User: I have a nanobody of 114 residues modelled against a bacterial peroxiredoxin, and I want to learn what makes a design better against this target.
The target, peroxiredoxin, is MAKKLLIMLVNTDPRNGEELGAPFFQASVAAAMDYEVEVVCTATAGRLMKKGVAEKLVVKEGSPKTVYDFIKEAHEAGVKFLCCSPNLDLFDMTKEDLIPECSGIVGGAYVIEEVMEGDNTKVLSY
The starting nanobody is QVQLQESGGGLVQAGGSLRLSCAASGSISTNAWRGWYRQAPGKQREFVAISSAFFGFTAGSVKGRFTISRDNAKNTVYLQMNSLEPEDTAVYYCNVRQNGQKYWGQGTQVTVSA

Computed backbone of the complex, before any changes:
């Protein structure tokens, strides 16, 4: 049974790294358990897909592990990171500014289509 | 290219223990995910245990009985199976995940007799 887990980062402020531990951890574990996992970075979390941002952030002060390390770990497990297209304008980003772990850009209808039309999609929002 | 080989399976009586090993060849990142899955006859493959560089988890059905561990110097991951039950009978597969790719071993049979 190949269910999809869609994790939406909506209210997660990247500058408060403590909020990022749980969603990335759950994404990584779900992918390692062989579920299809996508993380959609929208609103303020869209900054996470811009080069240079996540590597300067930590989940816990004093930790040698950055937020970007968590993103890489999730990507290693098979998690797909998606950037919401309005975030490109909001944060003055081009496709060239995106981290390599970003699997693509999605429009406003994508999430609605997945939530409302997807047969086996489950959603977590952070 | 990663190749995985499981060993340590066999026949054991209920209540017994086995230790499975999975030796990996090829280039494996220390941050790669390693895991164990199993497939009983007529059933789908199910998650047993996973490990990253920092933490590990086991499925609820084997919690407290099975422990995943690793030896990075030997490029090997282990599954310690204690208090084995007949329902643990399955082919056990090793798995490695890195760079978004999945690699599977050929499996080792574990048979638990009543």
């Amino acid at each position: 049974m190949a269910k999809k887990l869609l994790i939406m980062l909506v209210n997660t402020d990247p500058r408060n790294g403590e909020e990022l531990g749980a969603p990335f951890f759950q994404a990584s574990v779900a992918a390692a358990m062989d579920y299809e996992v996508e993380v959609v970075c929208t609103a303020t979390a869209g900054r996470l897909m811009k080069k240079g941002v996540a590597e300067k952030l930590v989940v816990k002060e004093g930790s040698p592990k950055t937020v970007y390390d968590f993103i890489k770990e999730a990507h290693e497990a098979g998690v797909k990171f998606l950037c919401c297209s309005p975030n490109l304008d909001l944060f003055d980003m081009t496709k060239e500014d995106l981290i390599p772990e970003c699997s693509g850009i999605v429009g406003g209808a994508y999430v609605i289509e997945e939530v409302m039309e997807g047969d086996n999609t489950k959603v977590l929002s952070y | 290219q990663v190749q995985l080989q499981e060993s340590g399976g066999g026949l054991v009586q209920a209540g017994g223990s086995l230790r499975l090993s999975c030796a990996a060849s090829g280039s494996i990142s220390t941050n790669a995910w390693r895991g164990w899955y199993r497939q009983a006859p007529g059933k789908q493959r199910e998650f047993v245990a996973i490990s990253s560089a920092f933490f590990g988890f086991t499925a609820g059905s084997v919690k407290g009985r099975f422990t995943i561990s690793r030896d990075n110097a030997k490029n090997t991951v282990y599954l310690q199976m204690n208090s084995l039950e007949p329902e643990d009978t399955a082919v056990y597969y090793c798995n490695v995940r890195q760079n978004g790719q999945k690699y599977w071993g050929q499996g080792t049979q574990v048979t638990v007799s009543a």
How does the starting design sit?

Reply: Numbering runs straight along each chain. Everything here, poses and binding outcomes alike, comes from structure prediction; nothing has been measured. In the model, the nanobody covers target helices carrying Phe25, Ser28, Val29, Ala32, Glu73 and Glu76, plus nearby loops. In CDR1, Trp33 lies against Ser28, Ala32, Glu73, Glu76 and Ala77. In CDR2, Ile50 meets Ala32, Ser52 hydrogen-bonds to Glu73, and Phe54, Phe55 and Phe57 cover Lys65, Phe25, Val29 and Glu73 between them. In CDR3, Arg97 and Lys102 form salt bridges with the target's Asp34, while the backbones of Asn99 and Gly100 hydrogen-bond to Glu76 and His75. This is the current lead.

User: Could Phe54 to Gln, Arg97 to Tyr and Gly100 to Gln together cost the binder some of its grip on the target?

Reply: No, the predicted grip stays about as before, and the current lead stands. Arg97 gives up its salt bridge with Asp34, and Tyr97 lies against Glu76, Ala77 and Gly78 instead. Gln54 and Gln100 make only slight contact with Lys65 and His75, and Trp33 loses its hold on Glu73. The contacts look thinner, so they don't explain the even result.

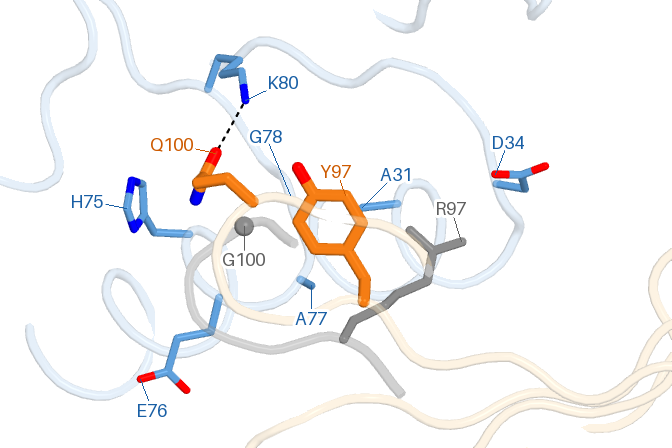
Arg97 to Tyr and Gly100 to Gln, old side chains gray and new ones orange, near the target's Asp34, His75, Glu76 and Ala77 in blue. These views use one predicted model apiece and draw its polar contacts as dashes; the description keeps to bonds found in a majority of the models.

User: Does binding survive Ser29 to Asp, Phe57 to Val, Thr58 to Tyr and Gln101 to Val intact?

Reply: Yes, about intact by prediction, with no change of lead. Val57 keeps Val29 but loses Phe25, as a smaller side chain might. Asp29 brings a negative charge close to the target's Glu76, also negative, which should not help. Positions 58 and 101 have no steady target contact before or after.

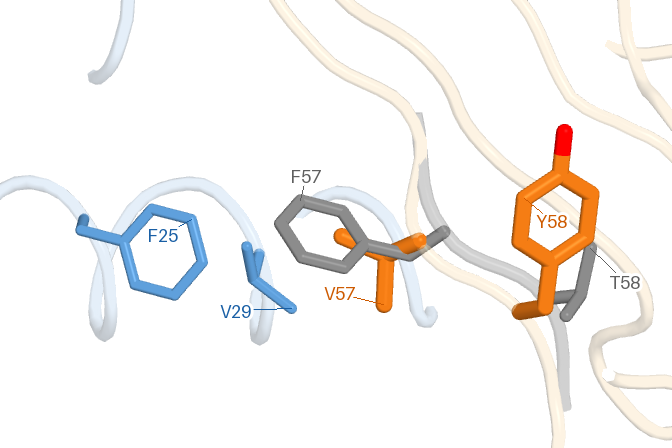
Phe57 to Val and Thr58 to Tyr, with the target's Phe25 and Val29.

User: Label the variant with Asn31 to Asp, Arg97 to Tyr and Asn99 to Asp as gain, loss, or neutral with respect to binding.

Reply: A predicted loss, so the lead stays put. The model no longer places this candidate confidently, so there are no new contacts to read. In the lead, Asn31 and Asn99 both sit by the target's Glu76. Making both negative there probably invites repulsion, though the swaps came together and none can be singled out.

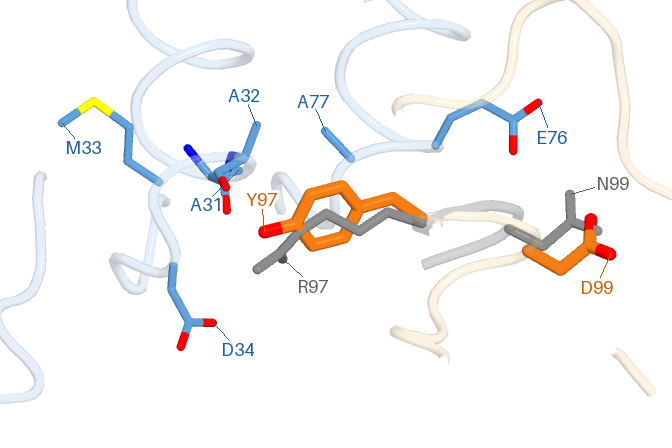
Arg97 to Tyr and Asn99 to Asp, laid onto the earlier design's pose, near the target's Ala32, Asp34, Glu76 and Ala77.

User: Could Trp33 to Leu, Arg97 to Tyr and Gly100 to Gln cost the binder some of its grip?

Reply: No, the grip is predicted to tighten, and this becomes the current lead. Leu33 keeps only Glu73 from Trp33's broad contact. Tyr97 now lies on Ala32 and Ala77 and hydrogen-bonds to Ala32's backbone, while Gln100 covers His75 and Gly78. Phe54, unchanged, reaches Asp69 and Phe70. The first candidate had the same Tyr97 and Gln100, but with Trp33 and Gln54; perhaps the smaller Leu33 lets the rest settle closer.

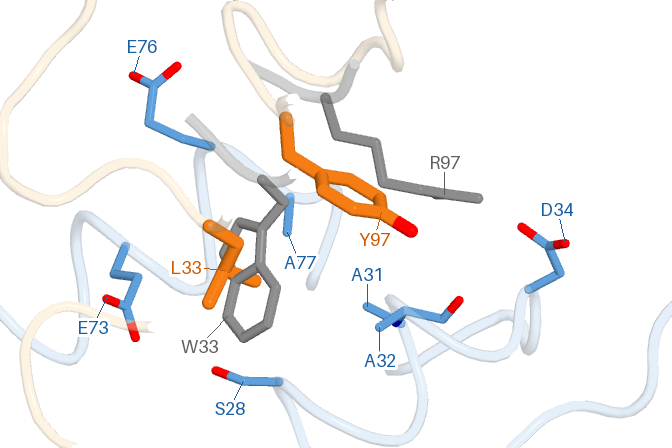
Trp33 to Leu and Arg97 to Tyr, with the target's Ser28, Ala32, Asp34, Glu73 and Ala77.

User: Does binding survive Asn31 to Phe, Leu33 to Trp, Phe54 to Leu and Gln100 to Gly intact?

Reply: No, it is predicted to weaken badly, and the lead is kept. No trustworthy pose emerges. Gly100 has no side chain to cover His75 and Gly78 as Gln100 does, and Trp33 restores the bulk that Leu33 had removed. Either could contribute, but four swaps at once leave the cause open.

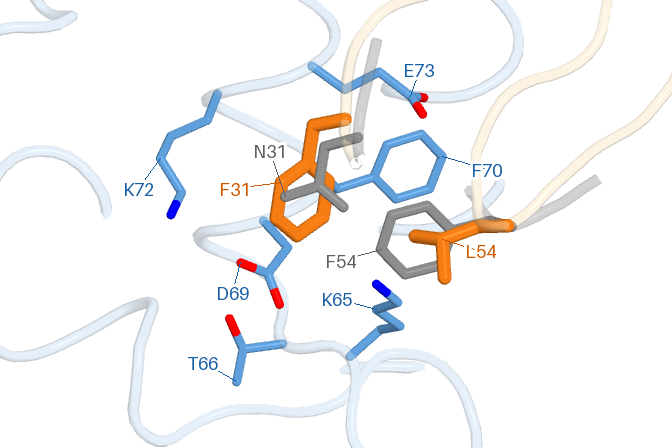
Asn31 to Phe and Phe54 to Leu, laid onto the earlier design's pose, near the target's Lys65, Asp69, Phe70 and Glu73.

User: Label the Ile50 to Val variant as gain, loss, or neutral with respect to binding.

Reply: A predicted gain, and it is carried forward as the current lead. This swap stands alone, so the credit is its own. Val50 still lies against the target's Ala32, but Tyr37 gains a hydrogen bond to Asp34 and Phe55 now meets Val29. A slightly smaller side chain may allow a closer fit here.

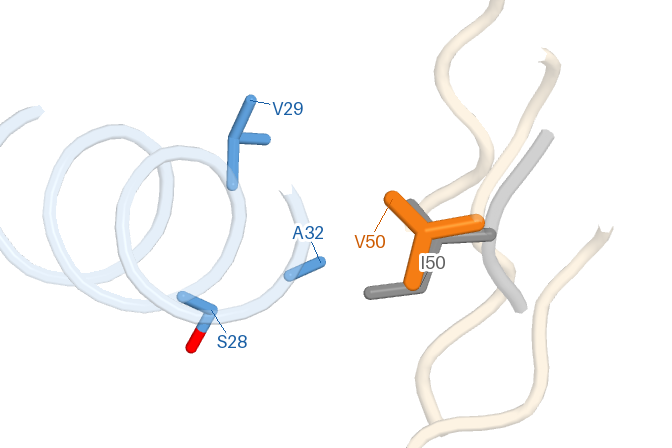
Ile50 to Val, with the target's Ser28, Val29 and Ala32.

User: Could Leu33 to Phe, Tyr97 to Asn and Gln100 to His cost the binder some of its grip?

Reply: Yes, a great deal by prediction, so the lead is unchanged. The model loses confidence in the pose. What is at stake is Leu33 on Ser28 and Glu73, Tyr97 on Ala32 and Ala77, and Gln100 on His75 and Gly78. Asn97 is too small to cover what Tyr97 covers, which may be part of it.

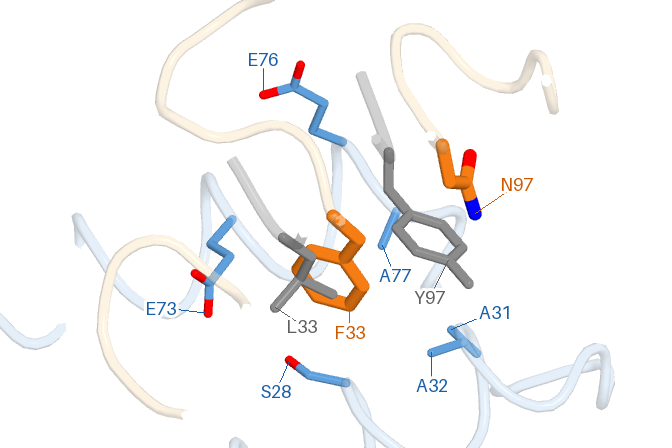
Leu33 to Phe and Tyr97 to Asn, with the target's Ser28, Ala32, Glu73 and Ala77.

User: Does binding survive Leu33 to Tyr, Ser52 to Asp and Tyr97 to Arg intact?

Reply: No, it is expected to weaken severely, and the lead holds. Again there is no reliable pose. Ser52 hydrogen-bonds to the target's Glu73 in the lead; Asp52 would set two negative charges facing each other, a likely penalty. Restoring the original Arg97 does not rescue this combination.

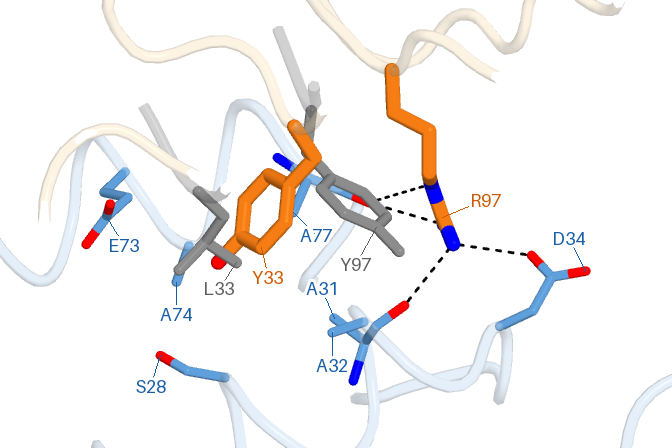
Leu33 to Tyr and Tyr97 to Arg, with the target's Ser28, Ala32, Asp34, Glu73 and Ala77.

User: Label the variant with Asn31 to Phe, Ala53 to Leu and Phe54 to Gln as gain, loss, or neutral with respect to binding.

Reply: A predicted gain, and the new current lead. Phe31 trades Asn31's hydrogen bond to Lys65 for contact with Asp69, Lys72, Glu73 and Glu76. Leu53 spreads over Asp69, Phe70 and Glu73. Gln54 meets Gly21, Phe25 and Phe70, and its side chain hydrogen-bonds to Gly21's backbone. The added contact plausibly outweighs what Ser52 and Phe55 lose, but the three swaps share the credit.

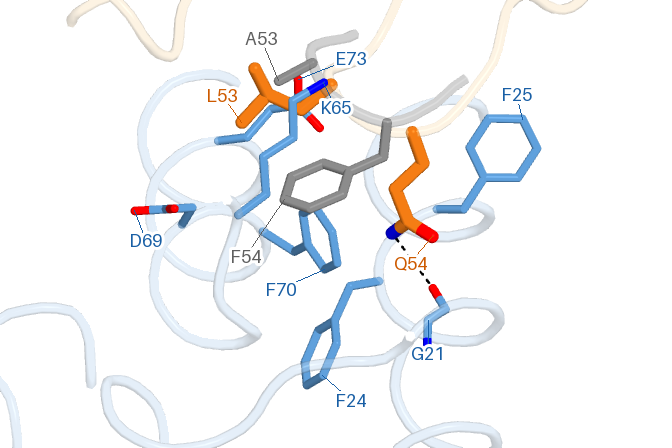
Ala53 to Leu and Phe54 to Gln, with the target's Gly21, Phe25, Lys65, Asp69 and Phe70.

User: Could Ser29 to Trp, Ser52 to Asn and Tyr97 to Lys cost the binder some of its grip?

Reply: Yes, heavily by prediction, and the lead remains. Lys97 still touches Ala32 and Ala77 but drops Ala31 and the hydrogen bond to Ala77's backbone. Trp29 and Asn52 do find Glu76 and Glu73. Elsewhere, Tyr37 loses its bond to Asp34 and Gln54 its bond to Gly21. Losing those polar links probably hurts, whichever swap is behind it.

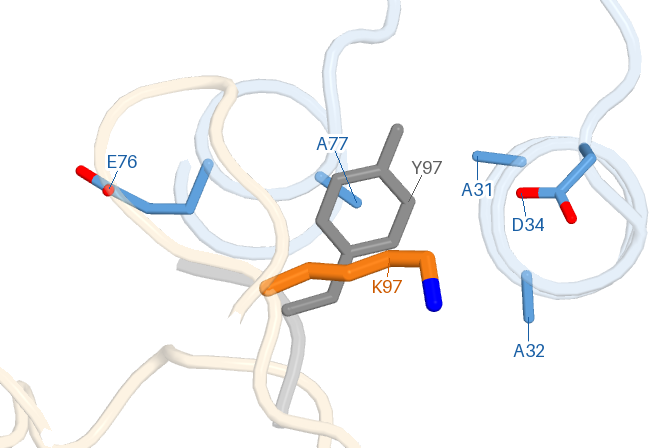
Tyr97 to Lys, with the target's Ala31, Ala32, Asp34, Glu76 and Ala77.

User: Does binding survive Phe31 to Arg, Leu33 to Lys, Gln54 to Val and Gln101 to Asn intact?

Reply: No, a large predicted weakening, with the lead unmoved. The pose is not credible. Arg31 and Lys33 would both have acidic target residues nearby, yet that doesn't save the candidate. Charge may be a poor substitute for the greasy contact Phe31 and Leu33 make, though Val54 also clouds the reading.

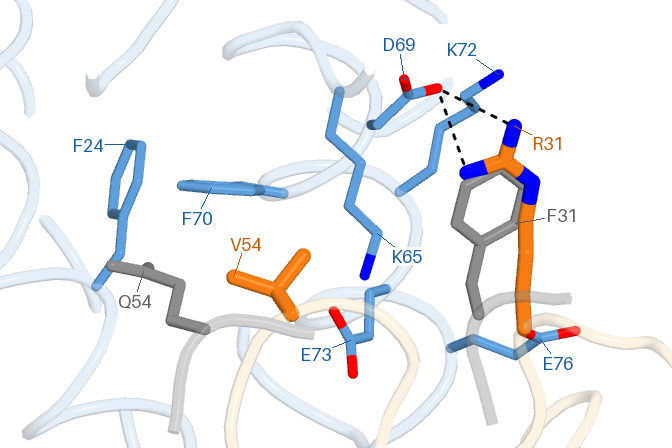
Phe31 to Arg and Gln54 to Val, with the target's Asp69, Phe70, Lys72, Glu73 and Glu76.

User: Label the Gln54 to Leu variant as gain, loss, or neutral with respect to binding.

Reply: A predicted loss, and the lead keeps Gln54. Only one residue changes, so the result belongs to it. Leu54 holds on to Phe70 but gives up Gly21 and Phe25, and Tyr97 drops Ala31. Leucine's side chain cannot hydrogen-bond to Gly21's backbone as glutamine's does, a likely reason for the drop.

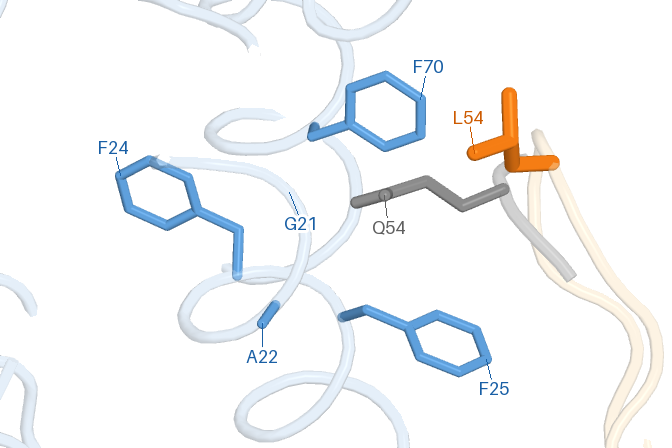
Gln54 to Leu, with the target's Gly21, Phe25 and Phe70.

User: Could the binder's Ala32 to Tyr, Leu33 to Trp and Val50 to Ile cost it some of its grip?

Reply: Yes, by a wide margin in the predictions, so the lead stays. The complex has no dependable pose. All three side chains grow, in a region where Leu33 and Val50 sit against the target's small Ser28, Ala32 and Ala77. Crowding is a reasonable guess, but the swaps can't be separated.

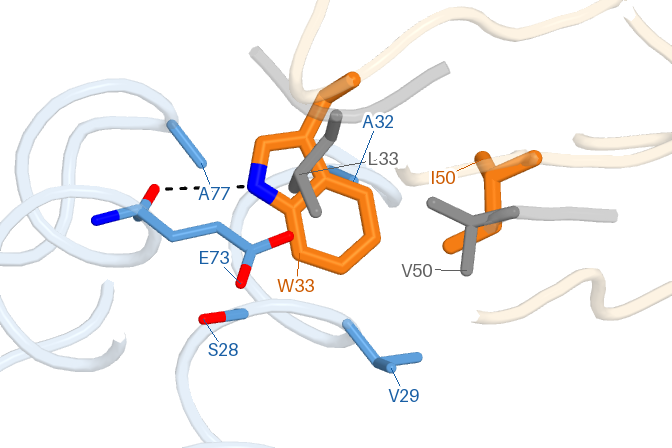
Leu33 to Trp and Val50 to Ile, with the target's Ser28, Val29, Ala32, Glu73 and Ala77.

User: Does binding survive the binder's Ala32 to Gln, Ser52 to Ile, Phe57 to Glu and Gln98 to His intact?

Reply: No, it is predicted to weaken greatly, and the lead is retained. Ile52 gains contact with Ser28 and Val29 beside Phe25, and Glu57 swaps Val29 for Phe25. Against that, the hydrogen bonds from Tyr37 to Asp34 and from Gln54 to Gly21 disappear. Their loss may outweigh the extra greasy contact.

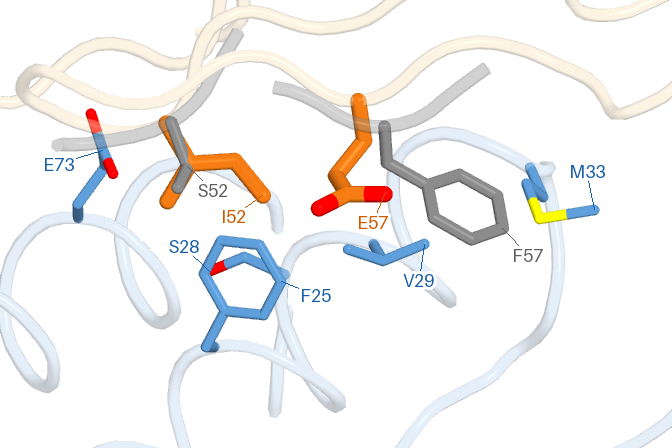
Ser52 to Ile and Phe57 to Glu, with the target's Phe25, Ser28, Val29 and Glu73.

User: Label the variant with the binder's Ala32 to Val, Leu33 to Ile and Phe57 to Ser as gain, loss, or neutral with respect to binding.

Reply: A large predicted loss; the lead carries on. Ile33 keeps Glu73 and Ala77, and trades Ser28 for the target's Ala32. Ser57 barely reaches Phe25 and Val29. Phe31 loses Glu73, yet Tyr97 gains hydrogen bonds to Asp34 and Ala31's backbone. These mixed changes don't account for so big a drop.

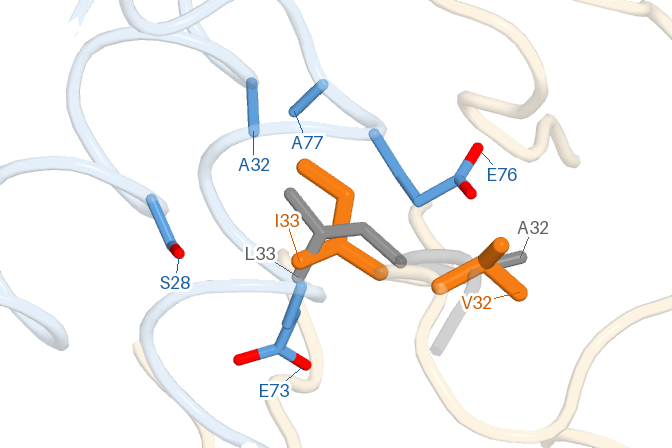
The binder's Ala32 to Val and Leu33 to Ile, with the target's Ser28, Ala32, Glu73, Glu76 and Ala77.

User: Could Gln54 to Val cost the binder some of its grip?

Reply: Yes, the grip is predicted to loosen, and Gln54 stays in the lead. This is another lone swap. Val54 keeps Phe70 but loses Gly21, its backbone hydrogen bond and Phe25, and Ser52 also leaves Phe25. As with leucine, the missing polar group is the likeliest reason.

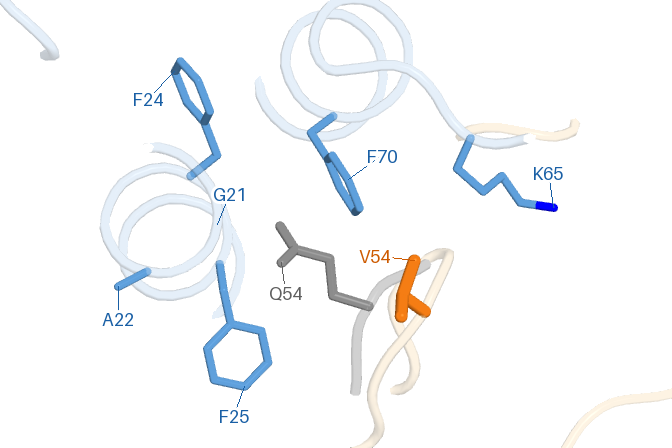
Gln54 to Val, with the target's Gly21, Phe25, Lys65 and Phe70.

User: Does binding survive Thr30 to Ile, Gly56 to Pro, Phe57 to Asp and Gln101 to Val intact?

Reply: Yes, and it is predicted to improve, making this the current lead. The contacts don't say why. Asp57 moves from Val29 to Phe25, Pro56 and Val101 touch the target as lightly as before, and Ile30 has no steady contact. Ser52 and Tyr97 even lose a little. Proline can stiffen a loop, which might help, but that is only a possibility.

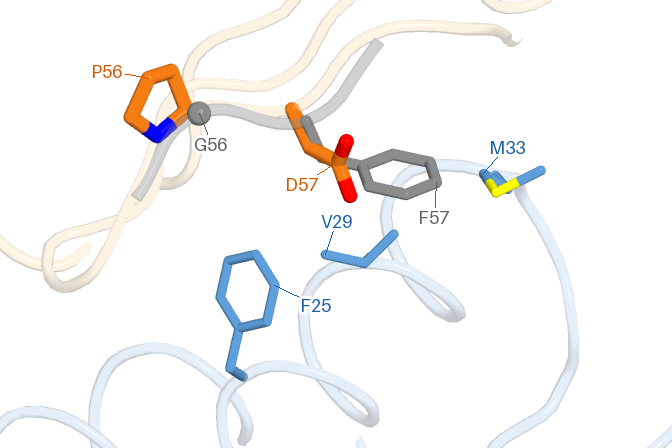
Gly56 to Pro and Phe57 to Asp, with the target's Phe25, Val29 and Met33.

User: Label the variant with Ser29 to Pro, Phe31 to Val, Val50 to Leu and Gln100 to Glu as gain, loss, or neutral with respect to binding.

Reply: A predicted loss, and the lead is not replaced. Pro29 loses Ser29's hydrogen bond to Glu76, and Val31 lets go of Asp69 and Glu76. Leu50 adds Val29. Glu100 still bonds to His75 but no longer lies against it, and its negative charge beside Glu76 is probably unwelcome. Tyr37 loses Asp34 too, so the blame is shared.

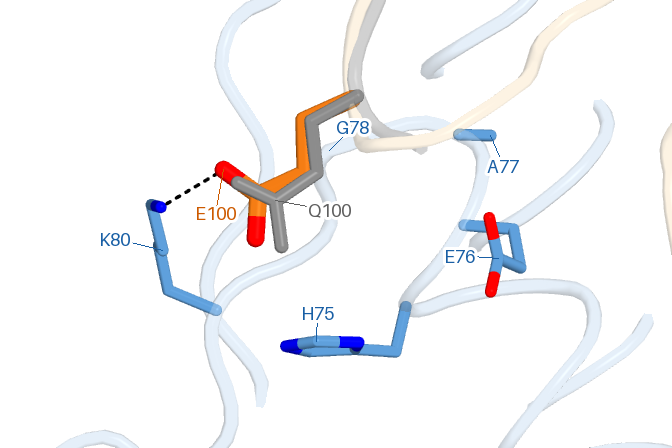
Gln100 to Glu, with the target's His75, Glu76, Ala77 and Gly78.

User: Which design comes out on top, and what does this target want from a binder?

Reply: The best is the lead that took in Ile30, Pro56, Asp57 and Val101, predicted to be far better than the start.
Its sequence is QVQLQESGGGLVQAGGSLRLSCAASGSISIFALRGWYRQAPGKQREFVAVSSLQFPDTAGSVKGRFTISRDNAKNTVYLQMNSLEPEDTAVYYCNVYQNQVKYWGQGTQVTVSA

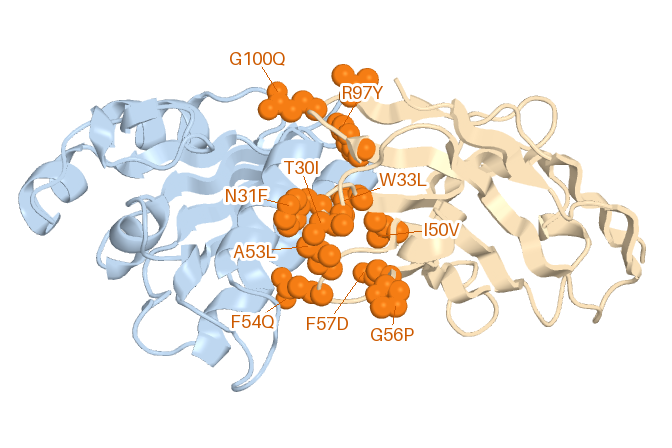
The whole final complex, target pale blue and binder pale orange, with side chains that differ from the start as orange spheres.

The predictions favor these choices. At position 50, use a small greasy side chain: valine against the target's Ala32 beat isoleucine in a lone swap. At 54, use glutamine, which reaches Gly21, Phe25 and Phe70; leucine and valine each did worse alone.

Other lessons are less certain, because swaps came together. Leucine at 33 suits the patch of Ser28, Ala32, Glu73 and Ala77; every candidate that replaced it fell, whether with an aromatic, lysine or isoleucine. Tyrosine at 97 and glutamine at 100 belong to the best design, and replacements came only in losing sets. Phenylalanine at 31 and leucine at 53 arrived in one winning set, covering the ridge around Asp69 and Glu73. Asp57 also came with a gain, but its contacts don't explain it.

Keep Lys102 and Tyr37 near Asp34, where charge and hydrogen bonding fit. Be wary of new negative charge facing Glu73 or Glu76, and of extra bulk around positions 32, 33 and 50.